Interviewer: The target is NicR, an HTH-type transcriptional repressor from Pseudomonadota, and the binder is a nanobody. The site mixes greasy patches with acids and arginines, so how does one small surface satisfy both? Here are the sequences, numbered sequentially along each chain.
Target: MAQLGARPGFLIRRLHQIHVALFAEECGVFGITPVQYSIMCVAQARPGLDQSELTQEVGVDRATLANVLARLEKRALVRRERTTRDRRLKRVYLTETGAALLEEMAEPARRAHARTIAALTGGDRDAFLDALTRLVIAGNEYGRAPMRIG
Starting nanobody: QVQLQESGGGLVQAGGSLTLSCAVSGLISSLYILGWFRQAPGKEREFVAAIITKDGNTYYTDSVKGRFTISRDNAKNTVFLQMNSLKPEDTAVYYCAASTYSLFLLAGRTALYNYWGQGTQVTVSS

Predicted starting complex, target first:
């Protein structure tokens, strides 16, 4: 029993469940999951990414992304456009409706993230976020949608 | 490998303006994100601004939005930080940084950046 509690994978999974619960509490009225929120934020920050680029930015596999994009598109929160060069390649854009929703979600989403790590203060919070970032970068090759490295 | 060299720092009065430059050399084609960070005495290095090399999109920390502008001259391989309406709290050593990783969502985290300049001092007097 003590060995499981010391394993980082167990702790990461439990913390993720807590974050999802807090996100649902703060943002539940919008009907947007954390993954959906991330995709919309990426689409706002970098319009016109294709789905492969989006999997890399968000860190989800292709099948998961396809399902999420279809749901967002049905809600008119994103739209997809075929390129003139390759009709199989679709670029993703945030709609005006999607952008308005992100604006409404900005403060509730901020609270959800802040509450997730609220037990850490000052320097401990910064050190924790820095360590997470280092682990994500170092383990990139093992992810389901690794980021590109130049 | 990539080398970064900042210039343009100095002493300026509150309300003034200053332009920082960063000369980028070496394997420039490997870079996805270019950014500026700053470090005030006794504080940790904090994000200021970033620009994506592919599409030119820019990002800013909230405290500098509307006052600072990051830009890039691709022909001269130079990154700029135009700083307007300077405040004493902007006093810091400013660092140019570059990343070979494409994940721009982490552009505000120092760990994303592979290459760093030596820094240039900006001092804003009240």
């Amino acid at each position: 029993m003590a060995q499981l509690g010391a394993r980082p994978g167990f702790l990461i999974r439990r913390l993720h469940q807590i974050h999802v619960a807090l996100f649902a509490e703060e943002c539940g009225v919008f009907g947007i999951t954390p993954v959906q929120y991330s995709i919309m934020c990426v689409a706002q920050a970098r319009p016109g990414l294709d789905q492969s680029e989006l999997t890399q930015e968000v860190g989800v596999d292709r099948a998961t992304l396809a399902n999420v994009l279809a749901r967002l598109e049905k809600r008119a929160l994103v739209r997809r456009e075929r390129t003139t060069r390759d009709r199989r390649l679709k670029r993703v854009y945030l709609t005006e409706t999607g952008a308005a929703l992100l604006e409404e979600m900005a403060e509730p989403a901020r609270r959800a993230h802040a509450r997730t790590i609220a037990a850490l203060t000052g320097g401990d919070r910064d050190a924790f976020l820095d360590a997470l970032t280092r682990l994500v970068i170092a383990g990139n090759e093992y992810g389901r949608a690794p980021m590109r490295i130049g | 490998q990539v080398q970064l060299q900042e210039s343009g720092g100095g002493l300026v009065q509150a309300g003034g303006s200053l332009t920082l430059s960063c000369a980028v050399s070496g394997l420039i084609s490997s870079l996805y994100i270019l950014g500026w960070f700053r470090q005030a005495p006794g504080k940790e290095r904090e994000f200021v601004a970033a620009i994506i090399t592919k599409d030119g999109n820019t990002y800013y920390t909230d405290s500098v939005k509307g006052r600072f502008t990051i830009s890039r001259d691709n022909a001269k391989n130079t990154v700029f930080l135009q700083m307007n309406s300077l405040k004493p709290e902007d006093t810091a050593v400013y660092y140019c940084a570059a990343s070979t990783y494409s994940l721009f969502l982490l552009a505000g985290r120092t760990a994303l950046y592979n290459y760093w300049g030596q820094g240039t001092q900006v001092t804003v007097s009240s």

Designer: By matching each patch separately. On the target, V42, A45 and I137 offer greasy helix surface, E53, E57, D126 and D130 bring negative charge, and R46 and R148 bring positive charge. The binder's third CDR loop does most of the work: Y101, L103, F104, L105 and L112 cover greasy ground, while T100 and S102 hydrogen-bond with the loop at G150 and R148. In the second CDR, K54 pairs with target E53 and D55 with target R46. Treat every effect on binding here as a prediction drawn from modelled structures, not a measurement.

Interviewer: The first mutant is Y32->L + I52->F + L105->R, one replacement in each CDR. Keep or toss, binding-wise?

Designer: Toss; predicted binding worsens. In the parent, Y32 lies against target R148 and G150, I52 against R46, and L105 against V42. The model settles on no reliable placement for the new side chains, so the new contacts are unknown. One likely problem is L105->R, which points a charged side chain at greasy V42, but the three replacements can't be separated.

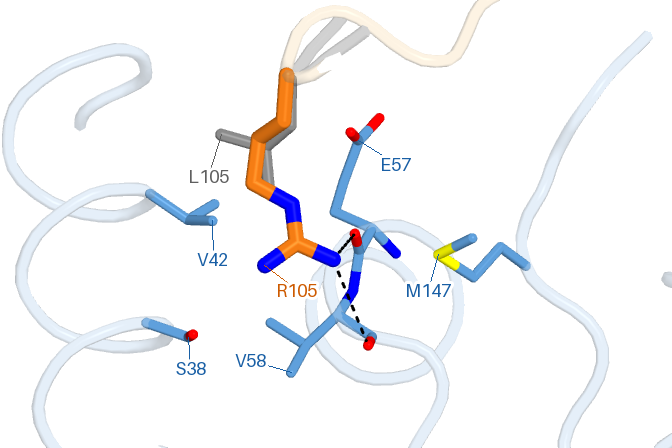
Close-up of L105->R, with the old side chain in gray, the new one in orange, and target residues S38, V42, E57, V58 and M147 in blue. Here and below, any dashes link polar atoms that lie close in one sampled model; only those that persist from model to model count as bonds in the text.

Interviewer: From the same parent, D55->E + N57->E + S102->W. For my report, what is the expected effect on binding?

Designer: It is expected to diminish binding. E55 keeps the salt bridge to target R46, and residue 57 stays marginal either way. W102 reaches R46, E57 and R148, yet S102's hydrogen bonds with R148 go. So do K54's salt bridge with E53, F104's backbone hydrogen bond to E57 and L112's packing on I137. Perhaps tryptophan is simply too big for serine's place, though the mutant doesn't isolate it.

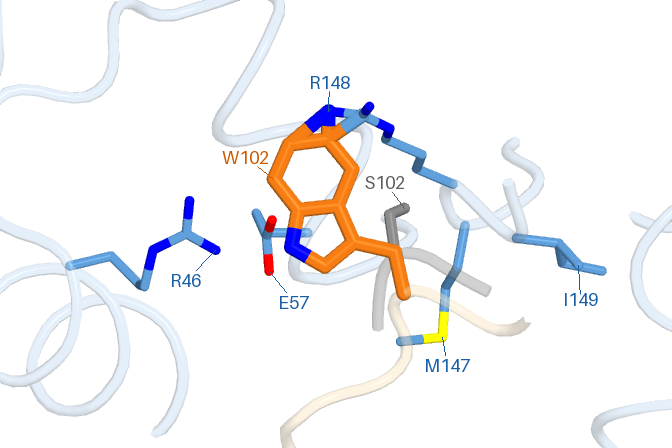
Close-up of S102->W beside target residues R46, E57, M147, R148 and I149.

Interviewer: Next, a single replacement late in the third CDR: R109->L. Is it a neutral change as far as binding goes?

Designer: No, it's predicted to be strongly detrimental. R109 rests on target L129 and T133, on a helix that also carries the acids D126 and D130. The model can't place L109 with confidence. My inference is that leucine gives up a positive charge that suits this acidic neighborhood. Nothing else changes, so the predicted loss belongs to this replacement.

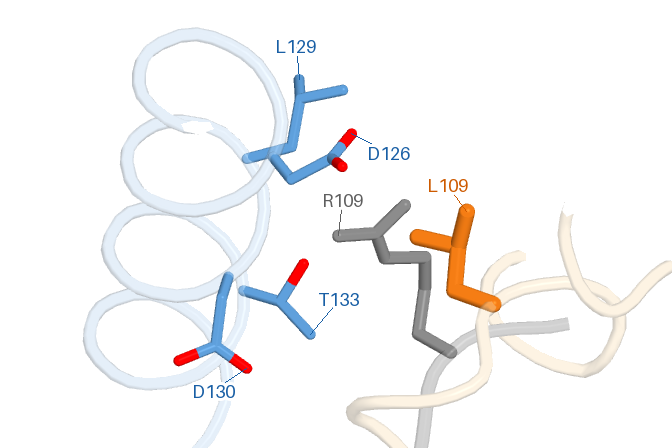
Close-up of R109->L beside target residues D126, L129, D130 and T133.

Interviewer: The parent still stands, then. Is binding lost with T100->S + S102->L + R109->Q?

Designer: Yes, predicted binding declines sharply. T100 shares a backbone hydrogen bond with target G150, S102 bonds with R148 through both backbone and side chain, and R109 covers L129 and T133. None of the three new residues gets a dependable position. Glutamine, like leucine before it, lacks arginine's charge, which may be part of the trouble. The other two replacements could contribute as well.

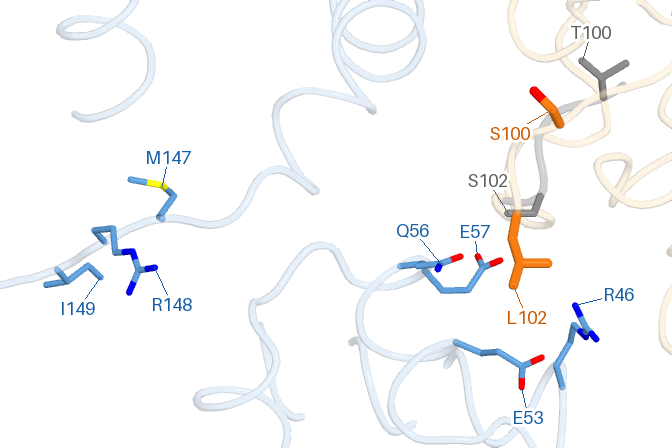
Close-up of S102->L and T100->S beside target residues R46, E53, Q56, E57, M147, R148 and I149.

Interviewer: Now F104->D on its own, in the middle of that loop. Keep or toss?

Designer: Toss; binding is predicted to worsen by a wide margin. F104 covers target A45, R46 and E57, and its backbone hydrogen-bonds to E57. D104 has no trustworthy pose. Aspartate loses the greasy ring and puts a negative charge near the target's own E57, a plausible reason for so large a drop.

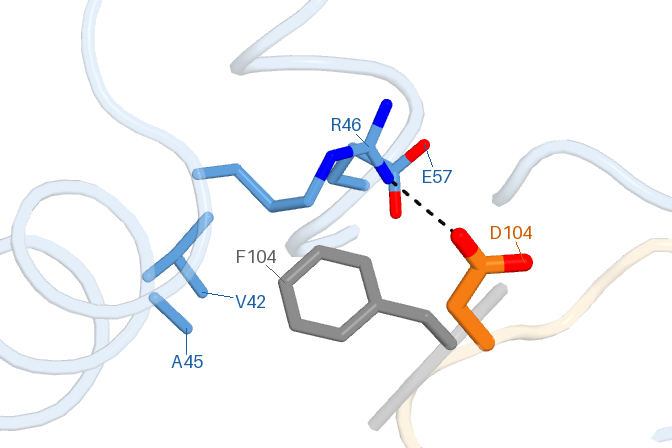
Close-up of F104->D beside target residues V42, A45, R46 and E57.

Interviewer: Another from the unchanged parent: Y32->N + L103->H + F104->Q. What effect on binding do you expect?

Designer: A large loss, by prediction. Y32 touches R148 and G150, L103 sits on E57 and M147, and F104 spans A45, R46 and E57. The replacements are all more polar, and their positions are uncertain in the model. Losing greasy surface at several points probably hurts, but no single replacement can be blamed.

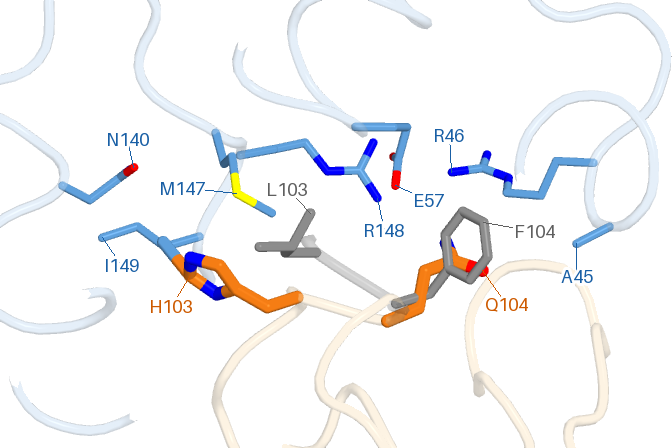
Close-up of L103->H and F104->Q beside target residues A45, R46, E57, N140, M147, R148 and I149.

Interviewer: And T100->M + L103->D + R109->H: is that neutral for binding?

Designer: No, it's detrimental, and heavily so in the predictions. The parent's contacts here are T100 with G150, L103 with E57 and M147, and R109 with L129 and T133. The model commits to no pose for their successors. D103 would bring a negative charge close to target E57, a likely clash of like charges, but the blame may well be shared.

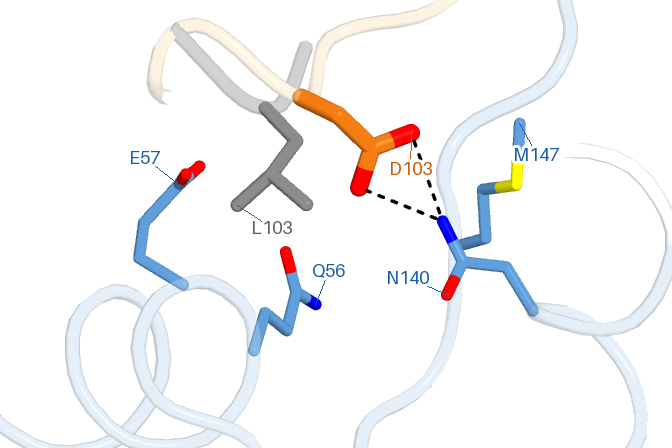
Close-up of L103->D beside target residues Q56, E57, N140 and M147.

Interviewer: Two replacements in the first CDR and one in the third: S30->G + Y32->F + L105->M. Is binding lost?

Designer: No, it's gained, by prediction, so all three carry forward into a new parent. M105 still covers target V42, and its backbone now hydrogen-bonds to E57. Methionine is greasy too, so it suits V42. Oddly, G30 and F32 show no lasting contact in this model, where S30 and Y32 had touched G150. The contacts therefore explain the gain only in part, and can't divide the credit.

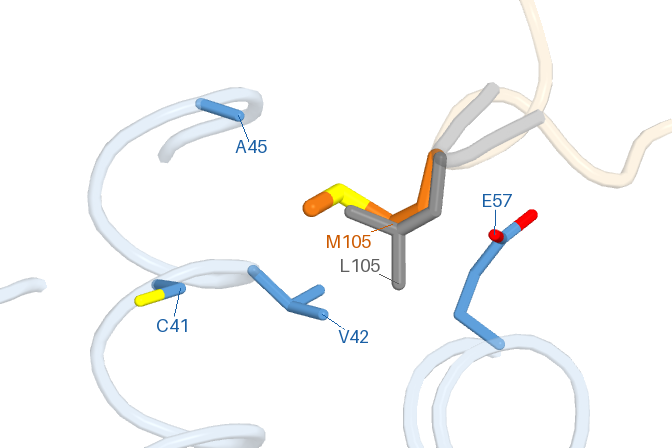
Close-up of L105->M beside target residues C41, V42, A45 and E57.

Interviewer: On that new parent, Y59->F, at the edge of the second CDR. Keep or toss?

Designer: Keep; predicted binding improves, and F59 joins the parent. Y59 has no steady partner in the latest model, whereas F59 lies against target A45 and the side chain of R46. The only chemical difference is a lost hydroxyl, so a less polar ring probably suits A45 better.

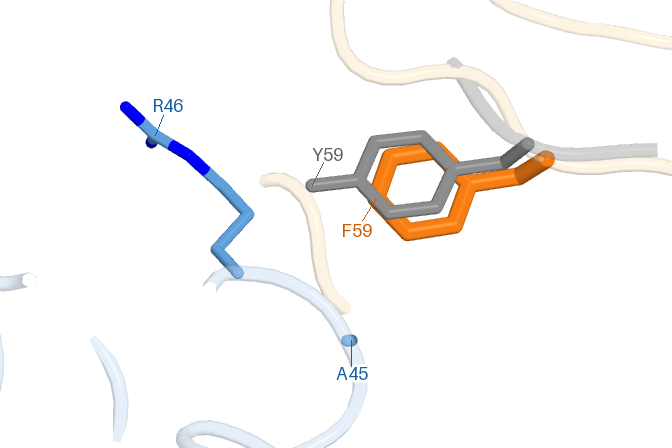
Close-up of Y59->F beside target residues A45 and R46.

Interviewer: The next mutant restores two earlier residues and adds a third change: F59->Y + T100->S + M105->L. The expected effect on binding, please?

Designer: It is expected to diminish binding severely. Y59 only grazes A45 and R46, and L105 keeps V42 but loses the backbone bond to E57. S100 retains its backbone bond with G150. The weaker contact at 59 fits the gain seen with F59 alone, but these contacts hardly account for the size of the drop.

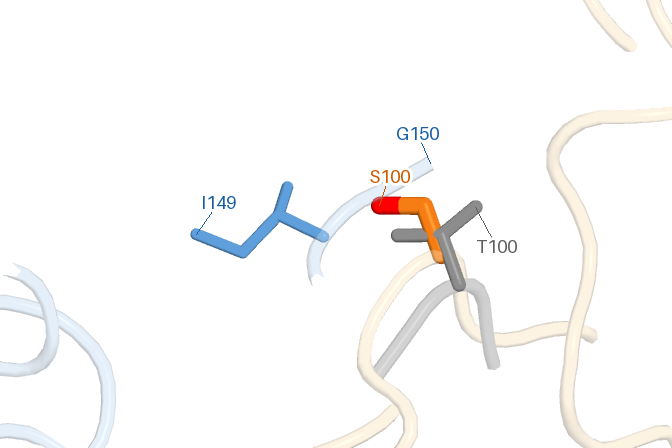
Close-up of T100->S beside target residues I149 and G150.

Interviewer: F59->Y again, now with S102->Q + L112->V. Neutral?

Designer: No, it's detrimental, again by a large predicted margin. Y59 touches A45 but no longer R46. Q102 keeps the backbone bond with R148 but not the side chain's bond to R148's backbone. V112 is only marginally in touch with T133 and I137, perhaps because valine is shorter than leucine. F32 and I52 also lose packing, so the cause stays shared.

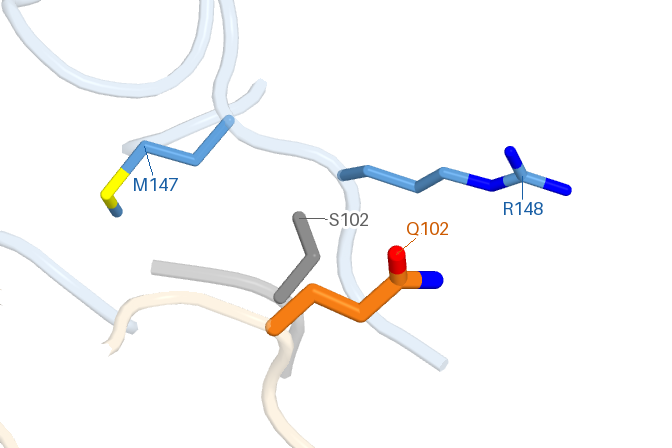
Close-up of S102->Q beside target residues M147 and R148.

Interviewer: A single replacement in the first CDR, F32->H. Is binding lost?

Designer: Yes, predicted binding declines, though less drastically. In the current parent, F32 lies across target R148, I149 and G150. H32 merely brushes G150, and elsewhere Y101 loses M147 and S102 loses its backbone bond with R148. Histidine's ring is smaller and more polar, which may be why it covers this loop poorly.

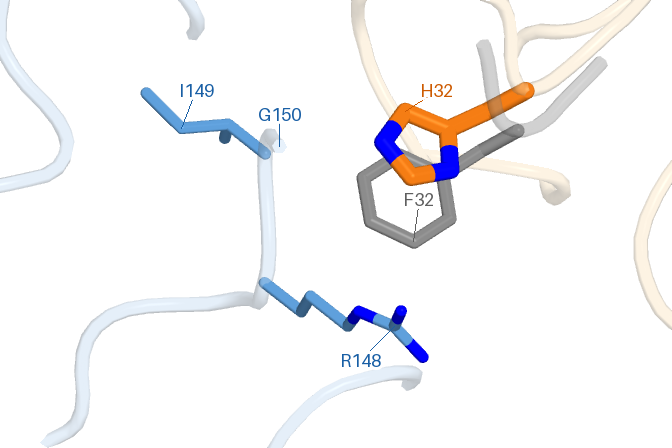
Close-up of F32->H beside target residues R148, I149 and G150.

Interviewer: Then G30->A + I52->E + F59->L. Keep or toss?

Designer: Keep; binding is predicted to improve, and all three enter the parent. A30 now rests on G150, and E52 forms a salt bridge with target R46, as opposite charges should. There are costs: D55 gives up its own bridge to R46, and L59 scarcely meets A45. K54 also moves out of R148's like-charged reach. The gain belongs to the set, not to any one member.

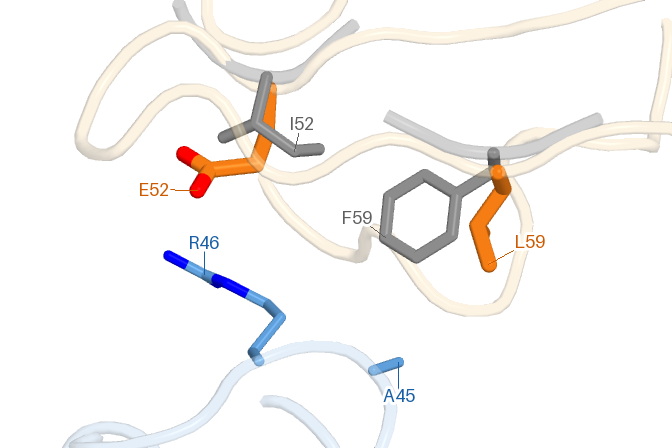
Close-up of I52->E and F59->L beside target residues A45 and R46.

Interviewer: On this parent, S102->E alone. What is the expected effect?

Designer: It is expected to diminish binding. E102 gains a salt bridge with target R46, but S102's hydrogen bonds with R148 vanish, and A30 and F32 lose their packing on the 148 to 150 loop. The new charge pair apparently doesn't repay those losses.

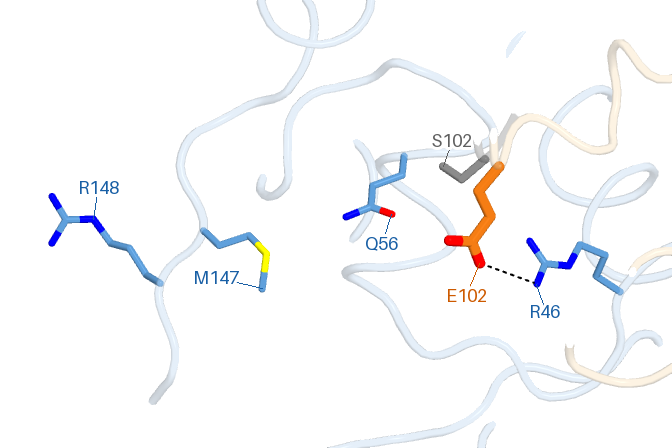
Close-up of S102->E beside target residues R46, Q56, M147 and R148.

Interviewer: And T100->V + M105->N + A111->W: neutral?

Designer: No, it's predicted to be strongly detrimental. T100 bonds with G150, M105 covers V42 and bonds to E57, and A111 nestles on T133 and R134. The replacements have no firm placement. Tryptophan is far bulkier than alanine, which may be hard to accommodate, but N105 or V100 could matter equally.

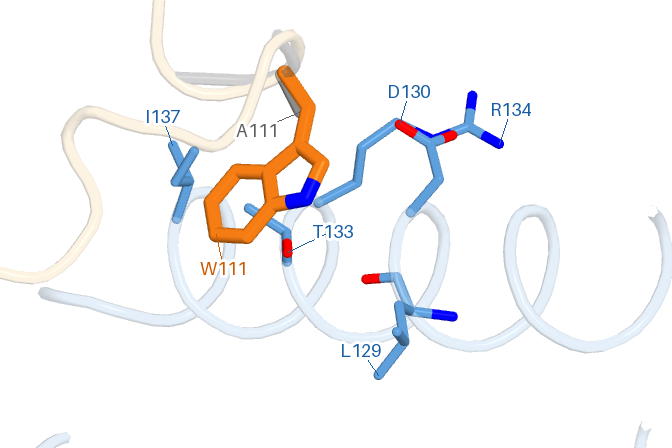
Close-up of A111->W, laid onto the earlier design's pose, beside target residues L129, D130, T133, R134 and I137.

Interviewer: So which design finishes best?

Designer: The parent carrying A30, F32, E52, L59 and M105. It is predicted to bind far better than the start, though whether it really binds is unknown.
Final design: QVQLQESGGGLVQAGGSLTLSCAVSGLISALFILGWFRQAPGKEREFVAAIETKDGNTLYTDSVKGRFTISRDNAKNTVFLQMNSLKPEDTAVYYCAASTYSLFMLAGRTALYNYWGQGTQVTVSS

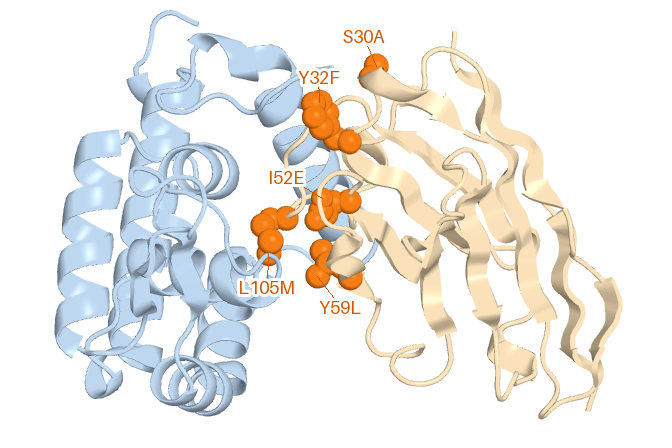
The whole final complex, target in pale blue and binder in pale orange, with side chains that differ from the start shown as orange spheres.

Interviewer: What does this target want from a binder?

Designer: The predictions favor a greasy third CDR with a few exact polar contacts. Keep R109 by the acidic helix; leucine alone costs a great deal, and glutamine and histidine appear only in failing sets. Keep F104 over A45, R46 and E57, and avoid acid there. Keep S102 small and hydrogen-bonded to R148: glutamate fails alone, and tryptophan, leucine and glutamine fail in company.

At 32, phenylalanine beats histidine against the 148 to 150 loop. At 59, phenylalanine beats tyrosine, while leucine is accepted within a winning set. More tentatively, because the evidence comes from combined replacements, favor leucine at 103, methionine at 105 over V42, glutamate at 52 facing R46, and small alanines at 30 and 111. Leave T100 and L112 alone, since every set that changes them does worse. Above all, be wary of trading a fitted contact for a new charge: a salt bridge helps only if its neighbors keep their hold.